The target was serine acetyltransferase: MFNRLKEDIDNIMHKDPAIKSVMEVILYPSIHALLFHKVSHKLYKAKLYFLARLISQISRFLTGIEIHPGALIGRRVFIDHGMGVVIGETAEIGDNVTIYHGVTLGGVGTEQGKRHPSIGDNVIIGAGAKILGPIEIGENSKIGANSVVLKSVPKNKTVVGIPGKILEDII

The starting antibody Fv was: VH: QVQLVQSGAEVKKPGASVKVSCKASGYKFTRYDIHWVRQAPGQGLEWMGRIDPEDGDTKYAPRLQDRVTMTRDTSTSTVYMELSSLRSEDTAVYYCARGRPAQDNYWGQGTTVTVSS VL: DVVMTQSPLSLPVTLGQPASISCKSSQSLVRNEIFTFVNWFQQRPGQSPRRLIYEVDSRSSGVPDRFSGSGSGTDFTLKISRVEAEDVGVYYCMQGTFYPFTFGQGTRLEIK

Predicted complex (target, then binder):
Amino acid sequence: MFNRLKEDIDNIMHKDPAIKSVMEVILYPSIHALLFHKVSHKLYKAKLYFLARLISQISRFLTGIEIHPGALIGRRVFIDHGMGVVIGETAEIGDNVTIYHGVTLGGVGTEQGKRHPSIGDNVIIGAGAKILGPIEIGENSKIGANSVVLKSVPKNKTVVGIPGKILEDII
Amino acid sequence: QVQLVQSGAEVKKPGASVKVSCKASGYKFTRYDIHWVRQAPGQGLEWMGRIDPEDGDTKYAPRLQDRVTMTRDTSTSTVYMELSSLRSEDTAVYYCARGRPAQDNYWGQGTTVTVSS
Amino acid sequence: DVVMTQSPLSLPVTLGQPASISCKSSQSLVRNEIFTFVNWFQQRPGQSPRRLIYEVDSRSSGVPDRFSGSGSGTDFTLKISRVEAEDVGVYYCMQGTFYPFTFGQGTRLEIK
């Protein structure tokens, strides 16, 4: 816990050049949402589902960021601005991922089991993007703002548009 | 670099059990499912099941679910597949493979299991 | 269980000519109106399988663009625009939409 918190603080300091001191980090919704999620996830793994969901909903109320207690979240994740972010129960997020406001990592349908996206390491997800279903976003890829992604994305790619398309070469 | 290294060939008698290991390296072990696929001599591929290394959750092919058990050891980054009550038709090459379509090009080298009386 | 039926099972092809392999499922592989998880694998003699195509028509990294996938619902096709000597082997379709995952019987591609 302490090492994860230090990593998350250092990550925010690194990713936002506007910060003048470490104390400003306590104002960031990302750090609070991640701390709440650690608690809700532990409760979820202990099968205390109601308490887990309660903690998650308190976090959503305070931060504008909704993370289901079942979601797996890696190290050094930064949820920038955060308002309107929704991360579903079976979502998996790798290390060093940046998620902007209004992003949805959502499921489609009503079946049990894996139904939300898996996000590789070092992925950047632009504001308002919707990544839906049990698909994979490969490491180091970039998802353009307001894109709707319905197919898996290989590593080292950029995706834009509705529906999302791989942007190999703009020129 | 991602590697899946399997245990060596096994010769077993009918009714015995076999336990094949698959040691993963070069990536975060708990992030990817491991699937088991077998191939009888001169035959096609058969999916046996998969395990999620994070929590040990499994799905098995219904045809095998009474006889197959998959486990993992996160401290050694190793997945195990155990097949009990062996029959001659279980003679095959057994592969482990890292799951996930967009990144799933990593297969073990295969483990030959021969069941003969 | 979803049955995947390949045809042909044996495909002799002249070097440089196109090849086409069909795969038909016993039920629609479209999940939630949107998602279809059909893969194509190549197994060269003496080797582990290698994925060529995922999600019906997406090429895996490092796979030449002479390989293409297409299809919808129950009918899927792998095409090789110009067969090369290195393409010899057995090709499998596989569905990952519904448990249990299932493979086709395989198509042996040979050079005439």

Every structure and outcome here was computed by a predictive model, and none was measured in an assay.

## Round 1

The first changes were H:Q103L/L:I34L/L:F35W (H: and L: mark the sequentially numbered heavy and light chains; target residues have no prefix). H:Gln103 had hydrogen-bonded to Glu136, L:Ile34 had touched Leu150, and L:Phe35 had covered Val108, Leu132, Gly133, Ile135 and Leu150.

For this variant, predicted binding improved greatly, and it became the incumbent. L:Trp35 covered most of that hydrophobic patch and hydrogen-bonded to the Leu132 and Leu150 backbones. Neither new leucine made firm contact, while H:Tyr32 took up Glu136. The indole NH, which phenylalanine lacks, may have helped, but no change was isolated.

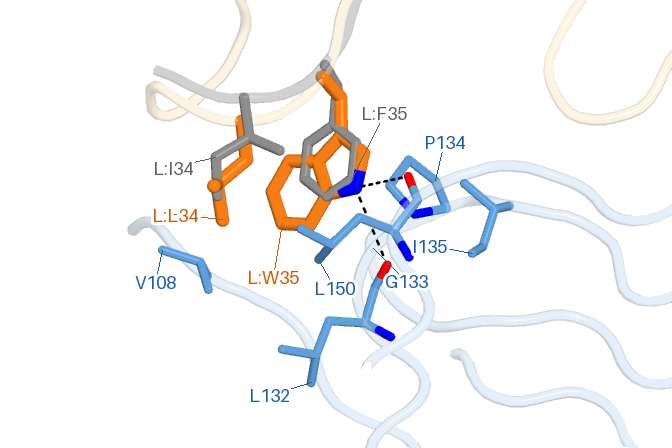
L:F35W/L:I34L, with old side chains gray, new ones orange and target residues, including Val108, Leu132 and Leu150, blue. The close-ups each come from a single predicted structure, whose polar contacts are dashed; a bond that most other predictions lack is treated as absent in the text.

## Round 2

In H:R31A/L:R31K/L:F37L, H:Arg31 had formed salt bridges with Asp95 and Asp121, L:Arg31 had held Glu111 and the Lys114 backbone, and L:Phe37 had rested on Pro134 and Ile135.

Against the incumbent, this was predicted to be a much poorer binder. It could not be placed reliably, so lost charge pairing and packing were only plausible causes.

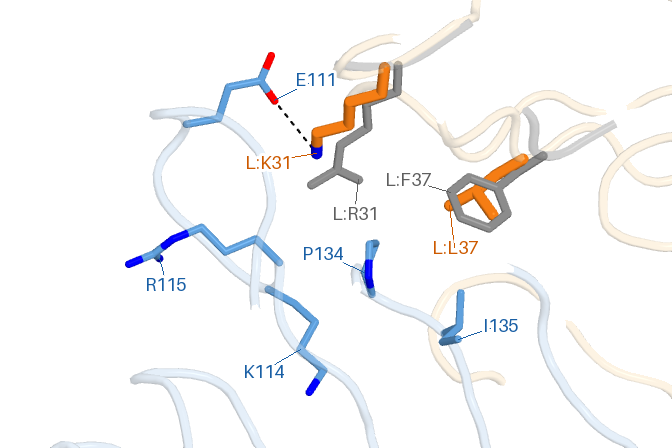
L:R31K/L:F37L with Glu111, Lys114, Pro134 and Ile135.

## Round 3

Next came H:Y32L/L:L34R/L:Y54G. H:Tyr32 had hydrogen-bonded to Glu136, L:Leu34 had grazed Val108 and Leu150, and framework residue L:Tyr54 had brushed Ser152 and Pro154.

Together, the changes appeared to disfavor modelled binding strongly. H:Leu32 scarcely reached Glu136, L:Arg34 only skimmed Leu150, and L:Gly54 had no lasting contact. H:Arg100 also lost its salt bridge to Glu136, suggesting that this carboxylate was left short of partners.

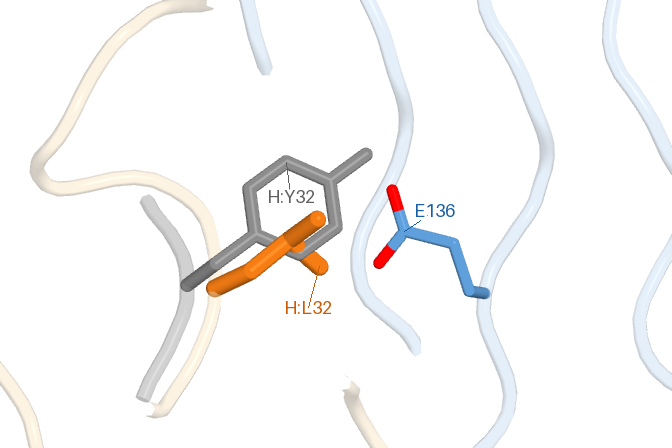
H:Y32L beside Glu136.

## Round 4

L:R31L/L:N32D/L:W35F altered CDR-L1, where L:Arg31 had held Glu111 and Lys114, L:Asn32 had touched Val108, and L:Trp35 had covered the hydrophobic patch.

Predicted binding persisted about unchanged, and the incumbent stayed. L:Leu31 grazed Val108, L:Asp32 hydrogen-bonded to the Gly109 backbone, and L:Phe35 covered the patch without tryptophan's hydrogen bonds. Either the aspartate offset the losses, or the lost bonds were worth little.

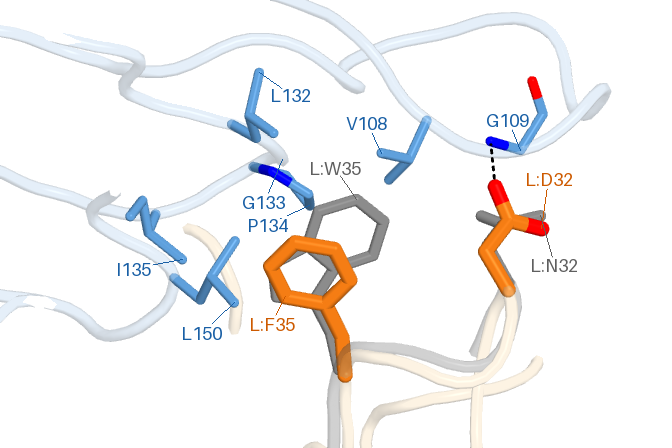
L:W35F/L:N32D with Val108, Gly109, Leu132 and Leu150.

## Round 5

H:R31Q/L:L34K/L:D57I replaced, respectively, the arginine paired with Asp95 and Asp121, the leucine near Val108 and Leu150, and a CDR-L2 aspartate paired with Lys151.

The changes were predicted to leave a far poorer binder, with no dependable placement. Removing salt bridges from both chains was a likely cause.

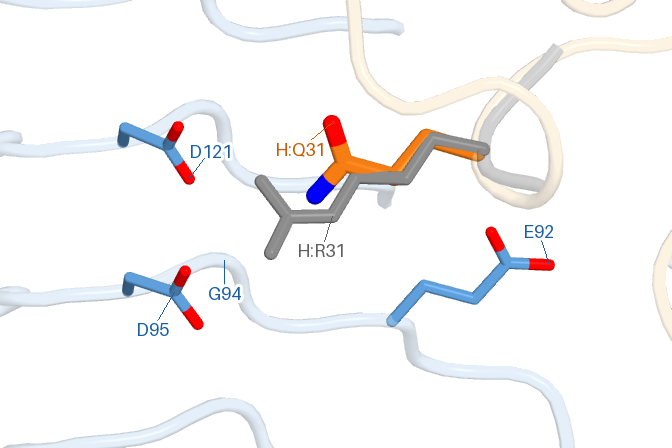
H:R31Q, laid onto the incumbent's pose, with Asp95 and Asp121.

## Round 6

H:R31Q/H:R100Q/L:F37R changed the same arginine, the ring on Pro134 and Ile135, and H:Arg100 in CDR-H3, which had bridged Glu92 and Glu136 and hydrogen-bonded to Ser118.

As a set, these appeared to disfavor computed binding heavily, and the complex was uncertain. Glutamine can hydrogen-bond but cannot balance acidic residues, and arginine probably suited the nonpolar Pro134 surface poorly.

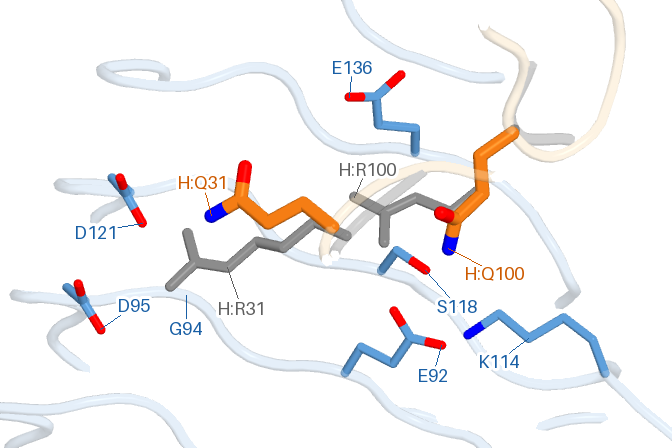
H:R100Q/H:R31Q, laid onto the incumbent's pose, with Glu92, Asp95, Asp121 and Glu136.

## Round 7

In H:R31G/L:Y54F/L:E55R, H:Arg31 had engaged its aspartates, L:Tyr54 had brushed Ser152 and Pro154, and L:Glu55 had hydrogen-bonded to Lys151 and Ser152.

Predicted binding deteriorated sharply, leaving no trustworthy contacts to inspect. Glycine removed the positive charge facing the aspartates, and L:Arg55 may have been repelled by Lys151.

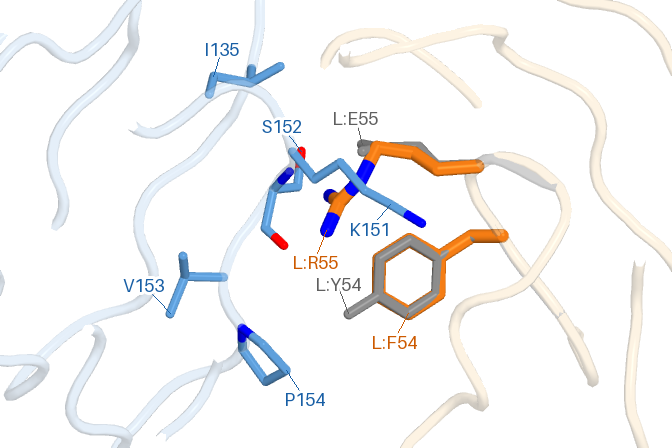
L:E55R/L:Y54F, laid onto the incumbent's pose, with Lys151, Ser152 and Pro154.

## Round 8

H:R31H/H:E54F/L:N32L put histidine at the position facing Asp95 and Asp121. H:Glu54 had leaned on Leu72, and L:Asn32 on Val108.

Against the incumbent, a much poorer binder was predicted, and its orientation was unresolved. Histidine, shorter and mostly neutral, probably could not stand in for arginine, though the other changes may have contributed.

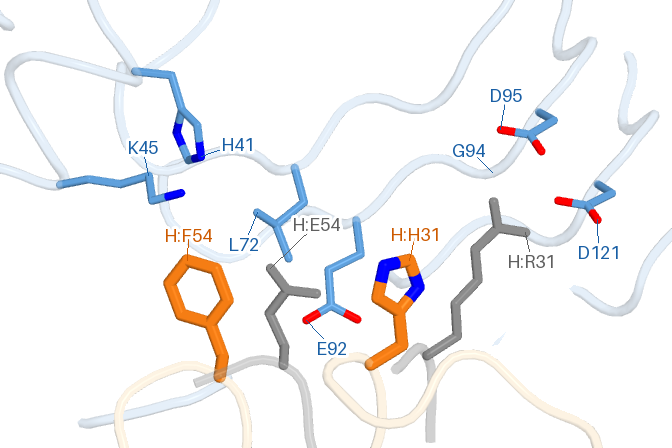
H:R31H/H:E54F with Leu72, Asp95 and Asp121.

## Round 9

H:Y32R/L:L34I/L:F37I replaced the tyrosine on Glu136, the leucine bordering Val108 and Leu150, and the phenylalanine on Pro134 and Ile135.

Together, they appeared to disfavor predicted binding strongly. H:Arg32 formed a salt bridge with Glu136, and L:Ile34 met Val108 and Leu132. However, L:Ile37 lost steady contact, L:Trp35 left Leu132, and L:Arg31 released the Lys114 backbone. The disturbance of CDR-L1 apparently outweighed the gains.

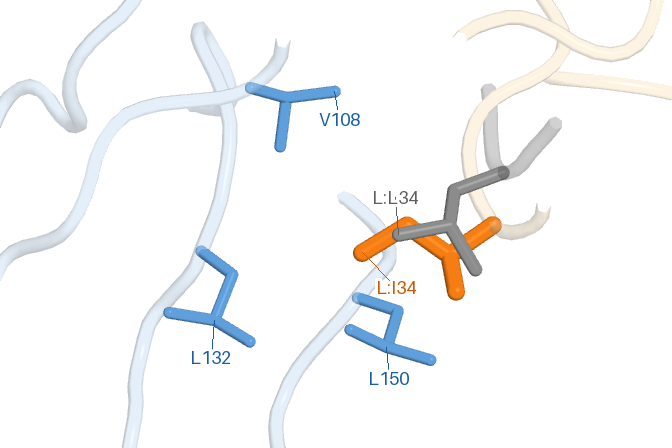
L:L34I with Val108, Leu132 and Leu150.

## Round 10

H:R31K/L:N32E/L:W35F changed the partner of Asp95 and Asp121, the asparagine on Val108, and the tryptophan bonded to Leu132 and Leu150.

For this variant, modelled binding deteriorated greatly. H:Lys31 kept its charge but missed both aspartates, only grazing Glu92 and Glu136. L:Glu32 brought negative charge close to Glu111, and L:Phe35 packed without hydrogen bonds. Repulsion and the loss of arginine's broad guanidinium group could both have mattered.

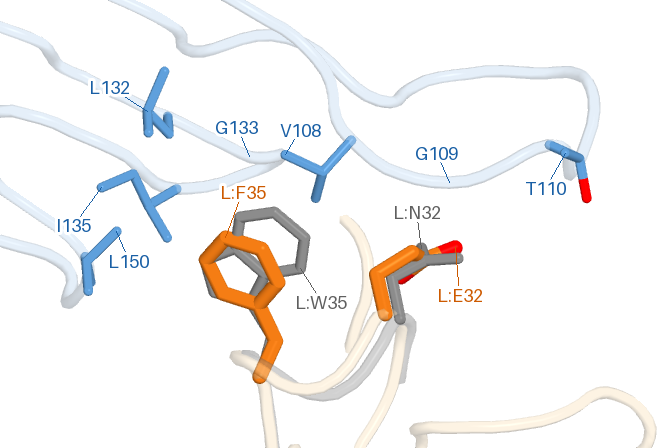
L:W35F/L:N32E with Val108, Gly109, Leu132 and Leu150.

## Round 11

In H:D33Y/H:D52N/L:N32D, H:Asp33 had lacked a steady partner, H:Asp52 had sat near Glu92, and L:Asn32 had touched Val108.

This was predicted to be a better binder, and it became the incumbent. H:Tyr33 brushed Lys114, H:Asn52 made no lasting contact, and L:Asp32 lay against Val108 and Gly109. H:Arg100 settled against Glu136 and H:Pro101 against Pro134, although L:Arg31 lost its salt bridge to Glu111. Removing heavy-chain negative charge plausibly eased repulsion from this acidic surface, but the changes were not separated.

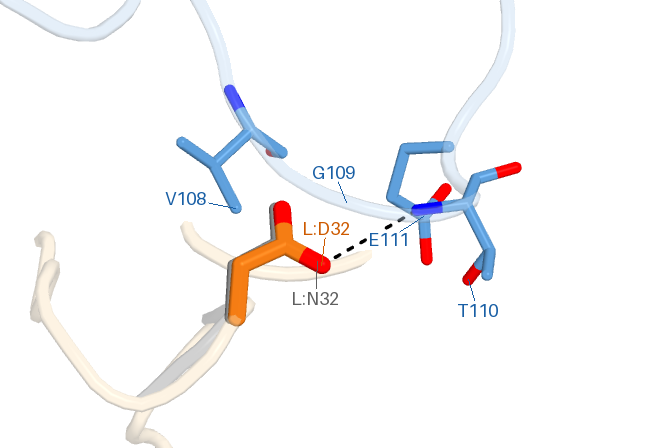
L:N32D with Val108, Gly109 and Glu111.

## Round 12

L:R31L/L:D32Y/L:L34V was built on the new incumbent, where L:Arg31 had touched Glu111 and bonded to the Lys114 backbone, L:Asp32 had met Val108 and Gly109, and L:Leu34 had skimmed Leu150.

As a group, the changes appeared to disfavor computed binding. L:Tyr32 hydrogen-bonded to the Thr110 backbone and L:Val34 rested on Leu150, but L:Leu31 found no partner. That loss may have counted, although the same leucine was tolerated in round 4 beside L:Asp32.

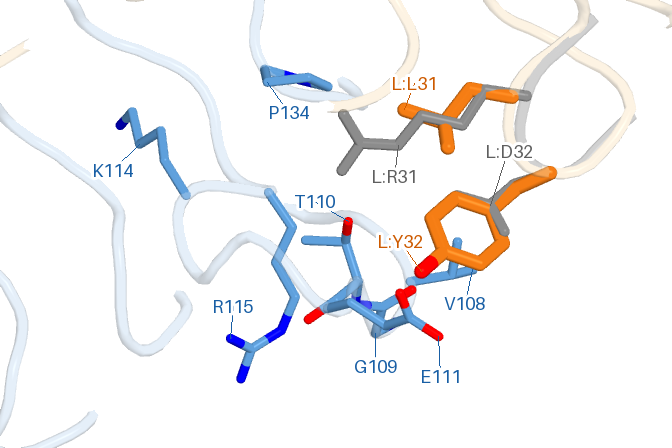
L:D32Y/L:R31L with Val108, Thr110, Glu111 and Lys114.

## Round 13

L:R31A/L:D32Y/L:W35F replaced the arginine at Glu111 and Lys114, the aspartate at Val108 and Gly109, and the tryptophan on the hydrophobic patch.

Predicted binding deteriorated. L:Tyr32 hydrogen-bonded to Glu111, but L:Ala31 made no steady contact and L:Phe35 lacked the backbone bonds. Farther away, H:Arg31 lost its salt bridges and H:Tyr32 its hydrogen bond to Glu136, suggesting a shift across the interface.

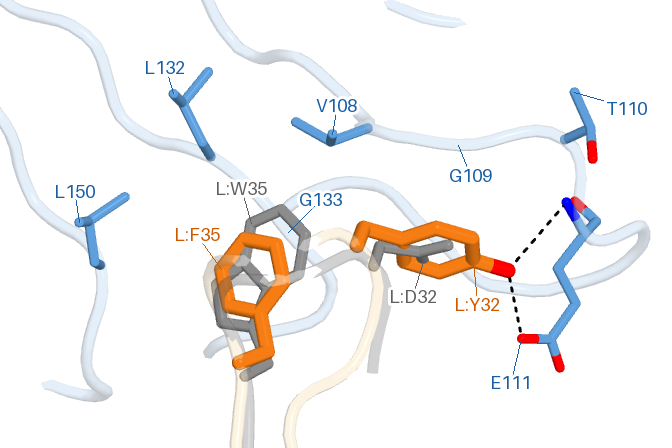
L:W35F/L:D32Y with Val108, Glu111, Leu132 and Leu150.

## Round 14

H:E54Y/L:R31A/L:W35F changed the glutamate on Leu72, along with the same arginine at Lys114 and tryptophan on the patch.

Against the incumbent, this was predicted to be a poorer binder. H:Tyr54 kept Leu72 and hydrogen-bonded to His41, but the backbone bonds to Lys114, Leu132 and Leu150 vanished, and the heavy-chain losses of round 13 recurred. The shared L:R31A/L:W35F pair was therefore the likeliest cause.

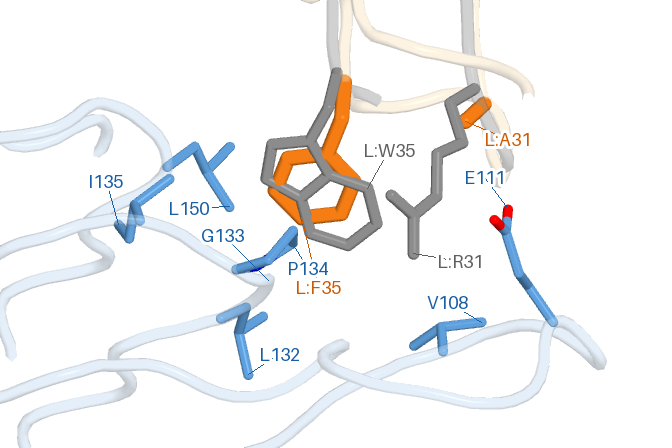
L:W35F/L:R31A with Glu111, Leu132 and Leu150.

## What the predictions favored

The best design came from round 11 and carried H:D33Y/H:D52N/H:Q103L/L:N32D/L:I34L/L:F35W. It was predicted to bind far better than the start, with a confidently modelled interface.

Its sequence was: VH: QVQLVQSGAEVKKPGASVKVSCKASGYKFTRYYIHWVRQAPGQGLEWMGRINPEDGDTKYAPRLQDRVTMTRDTSTSTVYMELSSLRSEDTAVYYCARGRPALDNYWGQGTTVTVSS VL: DVVMTQSPLSLPVTLGQPASISCKSSQSLVRDELWTFVNWFQQRPGQSPRRLIYEVDSRSSGVPDRFSGSGSGTDFTLKISRVEAEDVGVYYCMQGTFYPFTFGQGTRLEIK

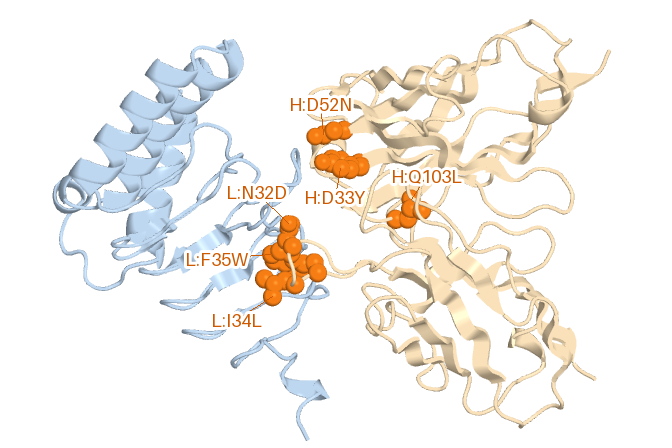
The whole final complex, with the target pale blue, the binder pale orange and side chains that differ from the start as orange spheres.

On the heavy chain, the predictions favored positive and hydrogen-bonding side chains facing the target's acids: H:Lys28 and H:Arg31 at Asp95 and Asp121, H:Arg100 between Glu92 and Glu136, and H:Tyr32 on Glu136. Neutral H:Asn52 in place of an acid near Glu92 fitted this pattern.

On the light chain, they favored aromatic rings on nonpolar surfaces, with L:Trp35 at Leu132 and Leu150 and L:Phe37 at Pro134 and Ile135. Polar residues surrounded these: L:Arg31 at the Lys114 backbone, compact L:Asp32 by Gly109, and L:Glu55, L:Asp57 and L:Ser58 along Lys151 and Ser152.

Because changes always came in groups, each preference remained an inference. The predictions argued against replacing H:Arg31, even with lysine, against giving up the rings of H:Tyr32 or L:Phe37, and against combining L:R31A with L:W35F. They favored keeping these established contacts over trading them for new ones.